User: What stands out on this target is an aspartate in a loop, ringed by greasy side chains and glutamates. The target is a bacterial Roadblock/LAMTOR2 domain-containing protein, and the binder is a nanobody.
Target sequence: MMVERLRELQASSPDIEASAIVSVDGLTIASALPQGVEEDRVSAMSAAMLSLGERIANELGRGSLDQVYIKGEKGYVVLMSVGEEAVLTALAREQAKLGLLFLDMRRAAEDLTKMI
Starting nanobody: EVQLVESGGGLVQAGGSLRLSCAASGSISGASIMGWYRQAPGKQRVVVASILRSGETLYSNSVKGRFTISRDNAKNTVYLQMNSLKPEDTAVYYCWLRIRGKRRYWGQGTQVTVSS

Predicted structure:
């Protein structure tokens, strides 16, 4: 179950505050969001990040987009591909250890690719 | 290369129905995701509906319960059944798909006009 895998990710990586699986065109497939976080907003921003990131990677000769990482003052937004149809998006706190965050998300994305 | 041609648009009274078709020049059985966007005059192109490789369908909140996306792999065609149409549904409707991680392929669009 995809929602259960998102909950597992958040349980094993406490710095992850929210996560979602979003189709590449911006529709929610599954989510584990706290109250006050709007599902549609996360999905639309995920699609926007994916679209711009794919364009940049291609135009600058960096190949296929693998991940997008945005560091804000209060934390991170990280996007990783889930197969060819979707992306895994996570909101993480500013104290997150980036190496562990990416590793945990990569493992989740691999598992989710098998479910989709 | 895949070419996509939409058809089925036209003028319809509010409350009416239309069925859009999107014929592909090649097999769609390998498509990872396919869907429909629409663009109203002066507005950004926005997602309407998607169908995943698994057959799972996803819809924007504005069309849930009124629109149904489907595909017929034997005919290499994607459909959008639009019921209970409203003037707000007036737009150019574009189909799109992604095959085996390639870039997205887009149709040229079909006009839908819903009069009150």
């Amino acid at each position: 179950m995809m929602v259960e895998r998102l909950r597992e990710l958040q349980a094993s990586s406490p710095d992850i505050e929210a996560s979602a699986i979003v189709s590449v065109d911006g529709l929610t497939i599954a989510s584990a969001l706290p109250q006050g976080v709007e599902e549609d907003r996360v999905s639309a921003m995920s699609a926007a990040m994916l679209s711009l990131g794919e364009r940049i990677a291609n135009e600058l000769g960096r190949g296929s987009l693998d991940q997008v990482y945005i560091k804000g003052e209060k934390g991170y937004v990280v996007l990783m591909s889930v197969g060819e149809e979707a992306v895994l998006t996570a909101l993480a706190r500013e104290q997150a250890k980036l190496g562990l965050l990416f590793l945990d998300m990569r493992r989740a994305a691999e598992d989710l690719t098998k479910m989709i | 290369e895949v070419q996509l041609v939409e058809s089925g648009g036209g003028l319809v009274q509010a409350g009416g129905s239309l069925r859009l078709s999107c014929a592909a020049s090649g097999s769609i059985s390998g498509a990872s995701i396919m869907g429909w966007y629409r663009q109203a005059p002066g507005k950004q192109r926005v997602v309407v509906a998607s169908i995943l490789r698994s057959g799972e369908t996803l819809y924007s909140n504005s069309v849930k319960g009124r629109f149904t996306i489907s595909r017929d792999n034997a005919k290499n065609t994607v459909y959008l059944q639009m019921n209970s149409l409203k003037p707000e549904d007036t737009a150019v409707y574009y189909c799109w798909l992604r095959i085996r991680g390639k870039r997205r392929y887009w149709g040229q669009g079909t006009q839908v006009t819903v009069s009150s």
How does the nanobody meet that aspartate?

Model: Numbering runs sequentially along each chain. The aspartate is target Asp25. In the starting model, nanobody Ser50 (CDR2) hydrogen-bonds to it, while Tyr37, Val47 and Trp96 lie against it. Nearby, Leu58 covers target Leu27 and Ile29, and Arg98 (CDR3) forms a salt bridge with target Glu54. Structures and outcomes alike here are computational estimates from predicted interfaces; nothing has been measured.

User: Take a variant with Ser50Arg and Gly101Leu. Ser50 bonds to Asp25, and Gly101, in CDR3, makes a backbone hydrogen bond to target Glu84. What happens?

Model: Predicted affinity falls sharply, so the start remains the current lead. The model finds no reliable placement for either new residue. Both are much bulkier than what they replace, which may be the trouble.

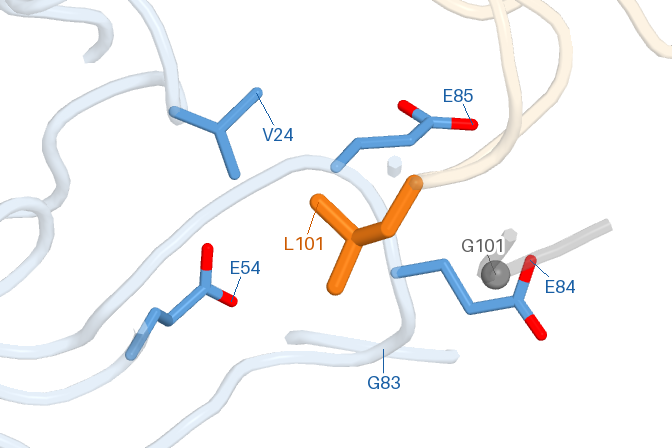
Gly101Leu in close-up, with the old side chain gray, the new one orange and target residues, including Glu84 and Glu85, blue. Only one of the repeated predictions is pictured each time, with dashes for its possible hydrogen bonds; the discussion ignores those that don't recur across predictions.

User: And Leu52Phe with Tyr59Thr, both in CDR2? Leu52 only grazes target Ile29, Glu85 and Ile116; Tyr59 skims Leu27.

Model: This pair is predicted to destabilize the complex badly, and the lead stays put. Again no trustworthy docking emerges, so there are no new contacts to explain the fall.

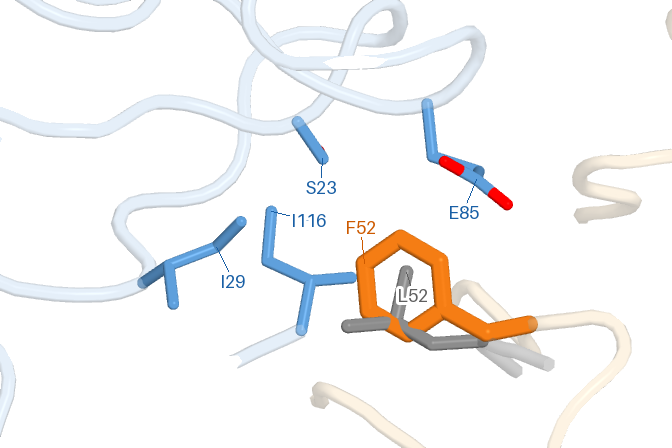
Leu52Phe in close-up, near target Ile29, Glu85 and Ile116.

User: Next, Ser32Ala in CDR1 with Glu56Ile in CDR2. Ser32 lightly touches target Glu84 and Glu85, and Glu56 brushes Ile29.

Model: A predicted gain: this variant becomes the current lead, carrying Ala32 and Ile56. Ala32 now rests against Glu84 and Glu85, and Ile56 against target Ile116, though Arg53 gives up its backbone bond to Glu85. A greasy side chain beside Ile116 probably suits that spot better than a charged one, but the two swaps aren't separated.

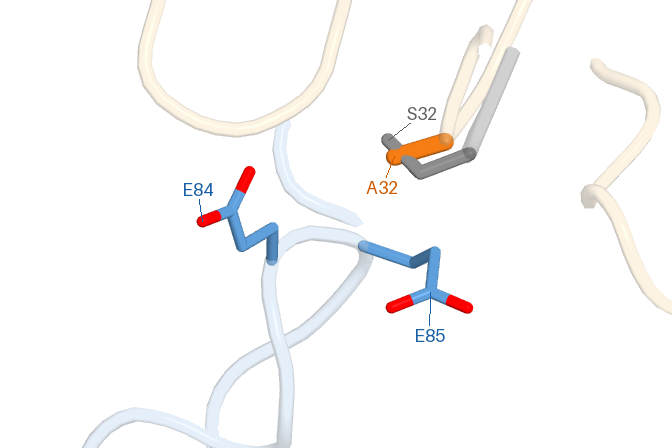
Ser32Ala in close-up, beside target Glu84 and Glu85.

User: From there, Ala32Asn, Leu52Ile and Arg104Leu together? Ala32 rests on Glu84 and Glu85, Leu52 on Glu85, and Arg104's side chain bonds to the backbone of target Val24.

Model: Predicted affinity drops, and the lead is unchanged. Asn32 keeps both glutamate contacts and Ile52 even adds Ile29, but Leu104 has no lasting contact. Losing the Arg104 bond is the clearest change, though three swaps at once leave the cause open.

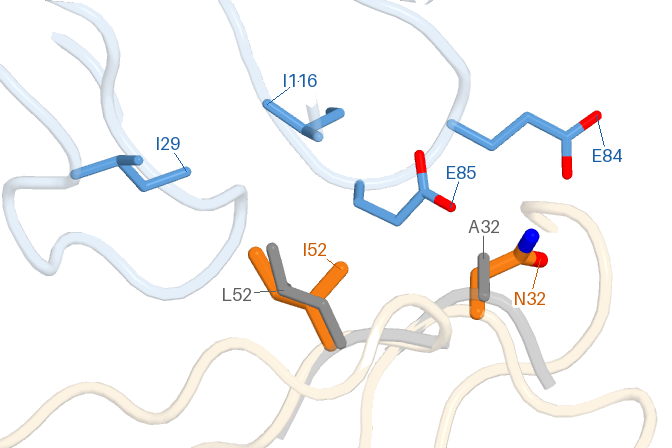
Ala32Asn and Leu52Ile in close-up, with target Ile29, Glu84, Glu85 and Ile116.

User: What about Ser50Tyr, Leu52Asn and Leu58Ser? That alters the Asp25 bond, the Leu52 contact with Glu85, and Leu58's cover over Leu27 and Ile29.

Model: A large predicted loss; the lead holds. The model can't settle on an arrangement for any of the three. Swapping two leucines for polar residues likely weakens the greasy contact here, but Tyr50 may share the blame.

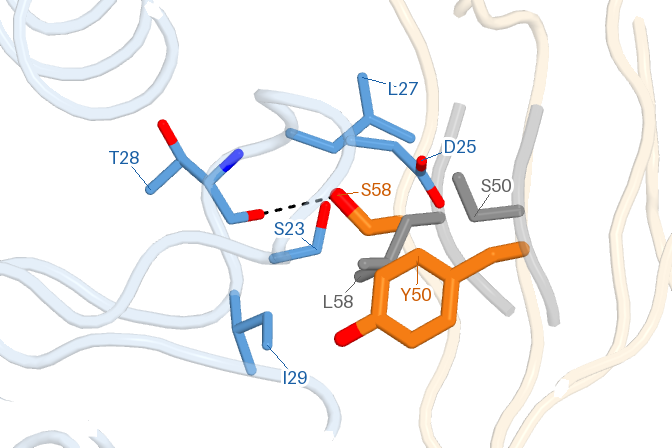
Ser50Tyr and Leu58Ser in close-up, around target Asp25, Leu27 and Ile29.

User: Try Ser50Arg again, now with Arg98Lys. Ser50 bonds to Asp25, and Arg98 pairs with Glu54.

Model: The combination is predicted to diminish binding severely, so neither swap is kept. Arg50 does form a salt bridge with Asp25 and lies along Leu27, but the whole pose shifts. Lys98 loses Glu54 and merely skims Val24 and Asp25, while Ile33, Tyr37 and Val47 lose their target contacts. Arg53, Ser54 and Arg100 pick up new ones. The larger Arg50 may be pushing its neighbors away.

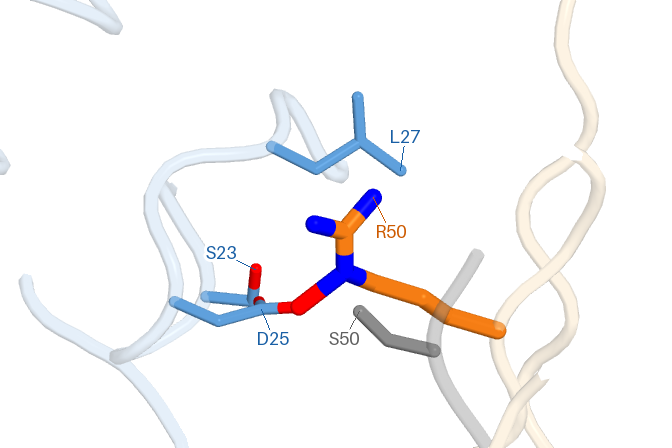
Ser50Arg in close-up, next to target Asp25 and Leu27.

User: Now two CDR3 swaps, Ile99Leu and Lys102Arg. Ile99 grazes Glu84; Lys102 has no steady contact.

Model: Predicted affinity hardly moves, and the lead stays. Arg102 reaches Glu54 and forms a salt bridge, and Arg98 gains contact with Val24. Against that, Leu99 drifts off the target and Gly101 loses its backbone bond to Glu84. Gains and losses may simply cancel.

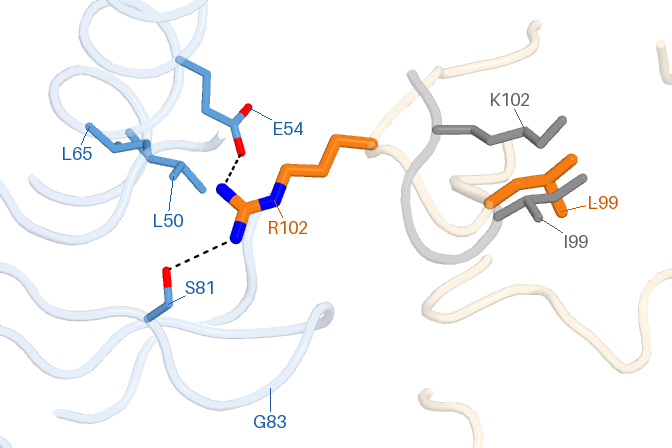
Lys102Arg and Ile99Leu in close-up, with target Glu54, Leu65 and Ser81.

User: Then Ser50Gly, Leu58Val and Tyr59Asn? The old residues are the Asp25 bond, the cover over Leu27 and Ile29, and a light touch on Leu27.

Model: The complex is predicted to be strongly destabilized; the lead survives. Val58 keeps both of its contacts and Asn59 still skims Leu27, but Gly50 just grazes Leu27. Glycine has no side chain to bond with Asp25, a likely part of the loss. Arg104 gains a salt bridge with Asp25, while Ile33 leaves Val24 and Gly101 loses its bond to Glu84.

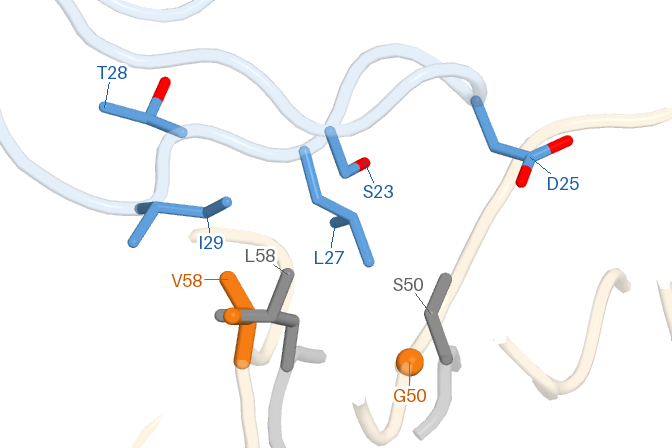
Leu58Val and Ser50Gly in close-up, around target Asp25, Leu27 and Ile29.

User: How about Lys102Arg with Arg104Asp? Lys102 touches nothing steadily, and Arg104 bonds to Val24's backbone.

Model: This one is predicted to boost binding and becomes the current lead, adding Arg102 and Asp104. Arg102 pairs with Glu54 and hydrogen-bonds to Ser81 and the backbone of Leu65. Arginine can form several hydrogen bonds at once, which may help. Asp104 touches nothing, so the contacts don't show why giving up Arg104 is tolerated.

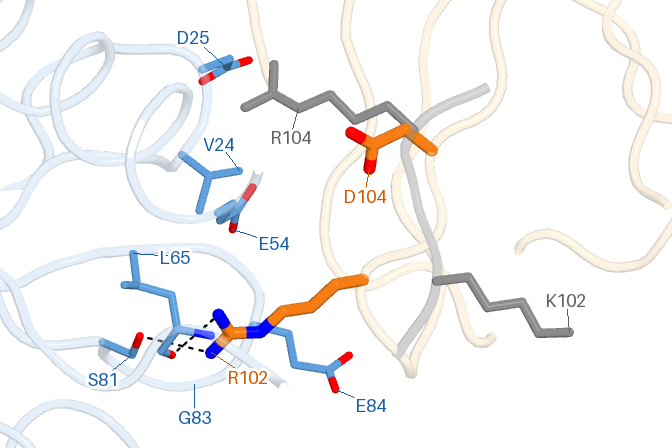
Lys102Arg and Arg104Asp in close-up, with target Val24, Glu54, Leu65 and Ser81.

User: Back to CDR1: Ala32Leu and Ile33Leu. Ala32 lies on Glu84, Ile33 on Val24 and Glu85.

Model: No real change is predicted, so the lead stands. Leu32 covers both Glu84 and Glu85, while Leu33 only skims Ser23, Val24, Asp25 and Glu85. Ser54 and Arg98 gain side-chain bonds to the backbones of Ile116 and Glu84. Why those extra bonds bring no benefit isn't clear from the contacts.

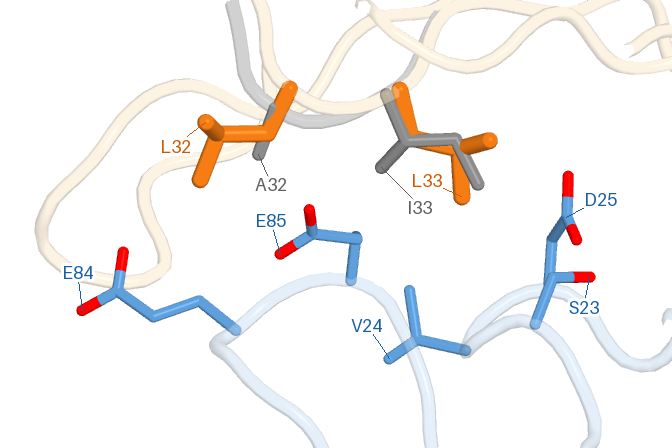
Ile33Leu and Ala32Leu in close-up, with target Val24, Asp25, Glu84 and Glu85.

User: Ser50His with Ser54Val, then? Ser50 holds Asp25, and Ser54 skims Ile116.

Model: Predicted affinity falls steeply, leaving the lead as it was. Neither new side chain gets a dependable position. Histidine's ring is much larger than serine's side chain, so crowding is plausible.

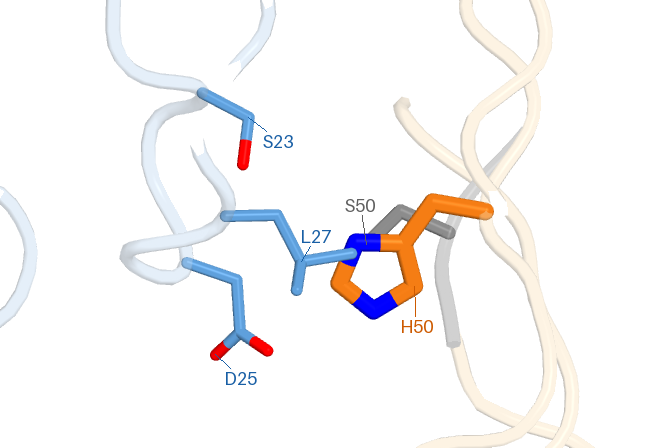
Ser50His in close-up, next to target Asp25 and Leu27.

User: And Ser50Val with Ile56Val? Ile56 lightly touches target Met2 and Ile116, and Ser50 still bonds to Asp25.

Model: Another heavy predicted loss, and the lead remains. No credible docking is found. Valine's side chain can't hydrogen-bond to Asp25, which probably matters more than trimming Ile56, though the pair isn't separated.

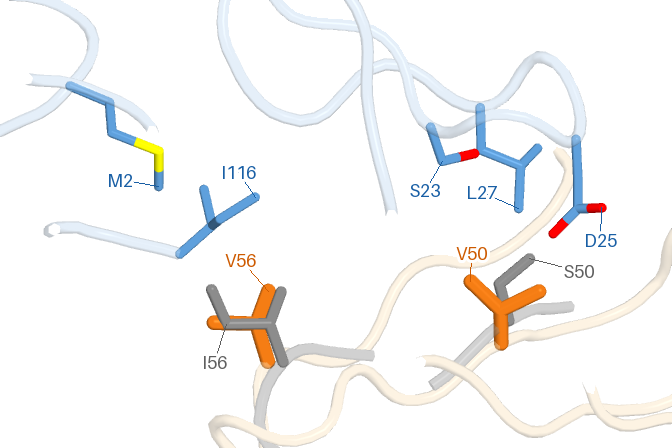
Ser50Val and Ile56Val in close-up, with target Met2, Asp25 and Ile116.

User: What if Ala32Leu and Ile33Leu return with Ile99Leu added? The starting contacts are Glu84 for Ala32, Val24 and Glu85 for Ile33, and a graze of Glu84 for Ile99.

Model: A predicted gain; all three leucines enter the current lead. Leu32 covers Glu84 and Glu85, Leu33 settles on Ser23 and Asp25, and the Ser54 and Arg98 backbone bonds appear again. Since the first two swaps alone change nothing, Ile99Leu makes the difference in this setting. Yet Leu99 grazes Glu84 just as isoleucine does, so the contacts don't say how.

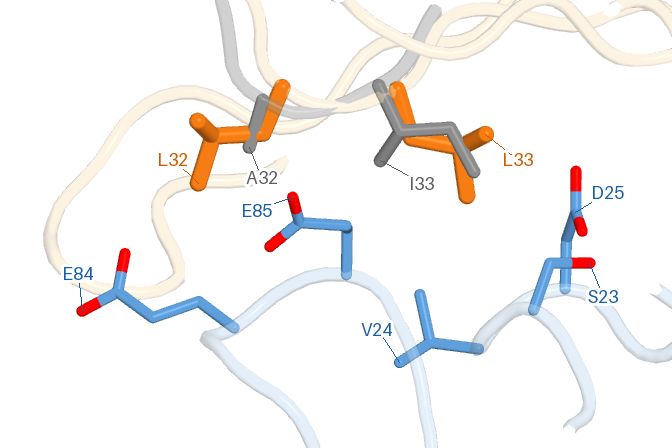
Ile33Leu and Ala32Leu in close-up, within the triple variant, with target Ser23, Asp25, Glu84 and Glu85.

User: From that lead, Leu33Phe and Ser54Gly? Leu33 sits on Ser23 and Asp25; Ser54 bonds to Ile116's backbone.

Model: The variant is predicted to bind far more weakly, so it goes no further. Phe33 reaches Ser23, Val24 and Glu85, but Gly54, lacking a side chain, loses its bond. Contacts from Leu52, Arg98 and Arg102 thin out too. Phenylalanine's extra bulk may disturb the fit.

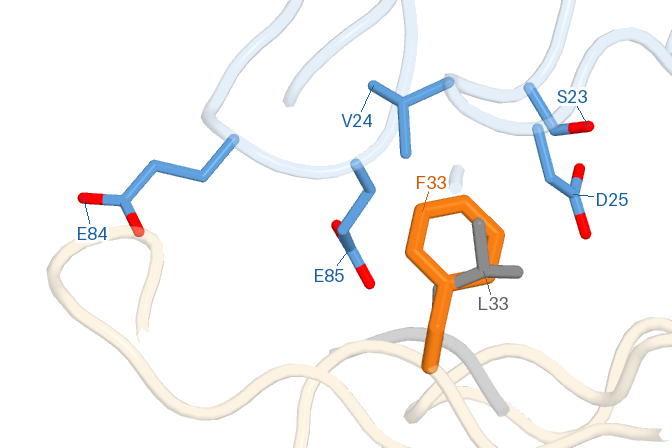
Leu33Phe in close-up, with target Ser23, Val24, Asp25 and Glu85.

User: Would Leu33Arg with Arg100Ser fare differently? Arg100 only grazes Glu84, and Leu33 covers Ser23 and Asp25.

Model: It is predicted to destabilize the complex greatly, and the lead stays. Arg33 forms salt bridges with Asp25 and Glu85, and Arg98 also pairs with Glu85. Ser100 still grazes Glu84. But Tyr37 and Trp96 come away from Asp25, and Leu52 from Glu85. The new charge pairs seemingly don't repay that lost packing.

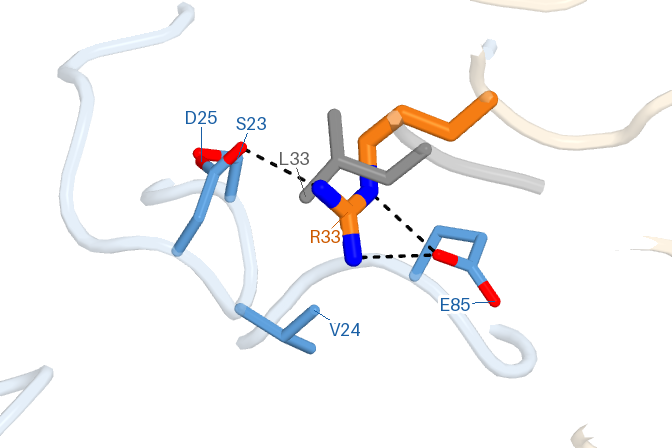
Leu33Arg in close-up, with target Asp25 and Glu85.

User: And Leu33His with Gly101Phe? Leu33 has the same contacts as before, and Gly101 makes its backbone bond to Glu84.

Model: A predicted loss, though a less drastic one; the lead is kept. His33 bonds to Asp25 and Glu85, and Arg53 and Arg100 gain links to Glu85 and Glu84. Phe101 has no steady contact, and bonds from Gly101, Ser54, Arg98 and Arg102 vanish. The new bonds probably don't make up for those.

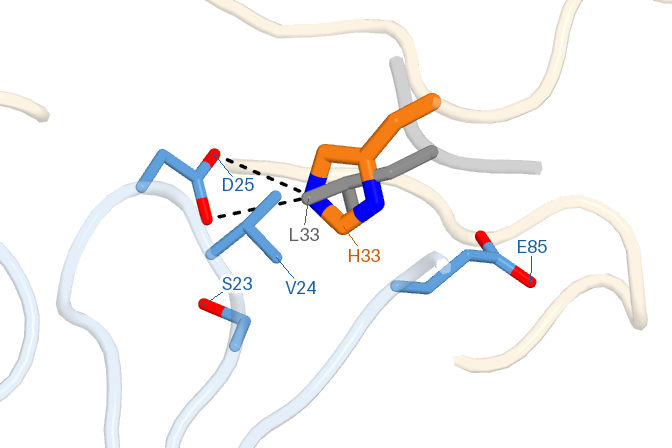
Leu33His in close-up, with target Val24, Asp25 and Glu85.

User: So which design comes out on top?

Model: The triple-leucine variant, predicted to bind far better than the start. It carries Ser32Leu, Ile33Leu, Glu56Ile, Ile99Leu, Lys102Arg and Arg104Asp.
Final nanobody: EVQLVESGGGLVQAGGSLRLSCAASGSISGALLMGWYRQAPGKQRVVVASILRSGITLYSNSVKGRFTISRDNAKNTVYLQMNSLKPEDTAVYYCWLRLRGRRDYWGQGTQVTVSS

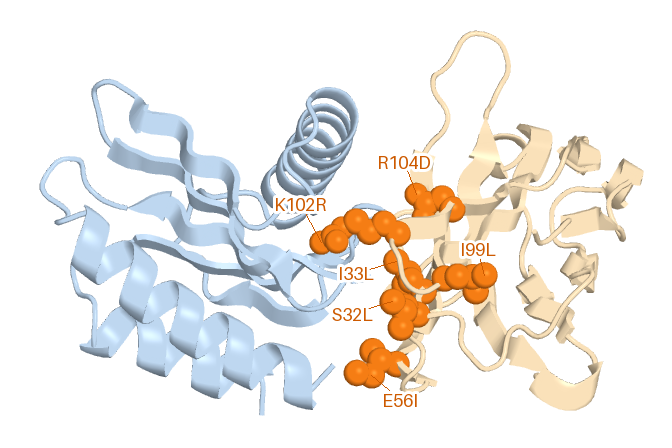
The whole final complex, target pale blue and nanobody pale orange, with the side chains that differ from the start as orange spheres.

User: What does this target want from a binder?

Model: The predictions favor a small, hydrogen-bonding serine at 50, facing Asp25. Arginine, tyrosine, glycine, histidine and valine there all accompany large losses, though always alongside other swaps. Around it, they favor leucine at 33, 52 and 58, over Asp25, Glu85, Leu27 and Ile29. Phenylalanine, arginine or histidine at 33 comes with losses, as do polar replacements at 52 and 58.

At the edges, they favor leucine at 32 against Glu84 and Glu85, isoleucine at 56 near Ile116, and serine at 54. In CDR3, arginines at 98 and 102 suit Glu54, and glycine at 101 keeps its backbone bond to Glu84 in the best design; bulky replacements there appear only in weaker variants. Leucine at 99 and aspartate at 104 belong to the best design for reasons the contacts don't reveal.

What to avoid, on these predictions, is bulk at 50 or 101, and trading the greasy packing around Asp25 for extra charge. A new salt bridge is no guarantee of a better complex.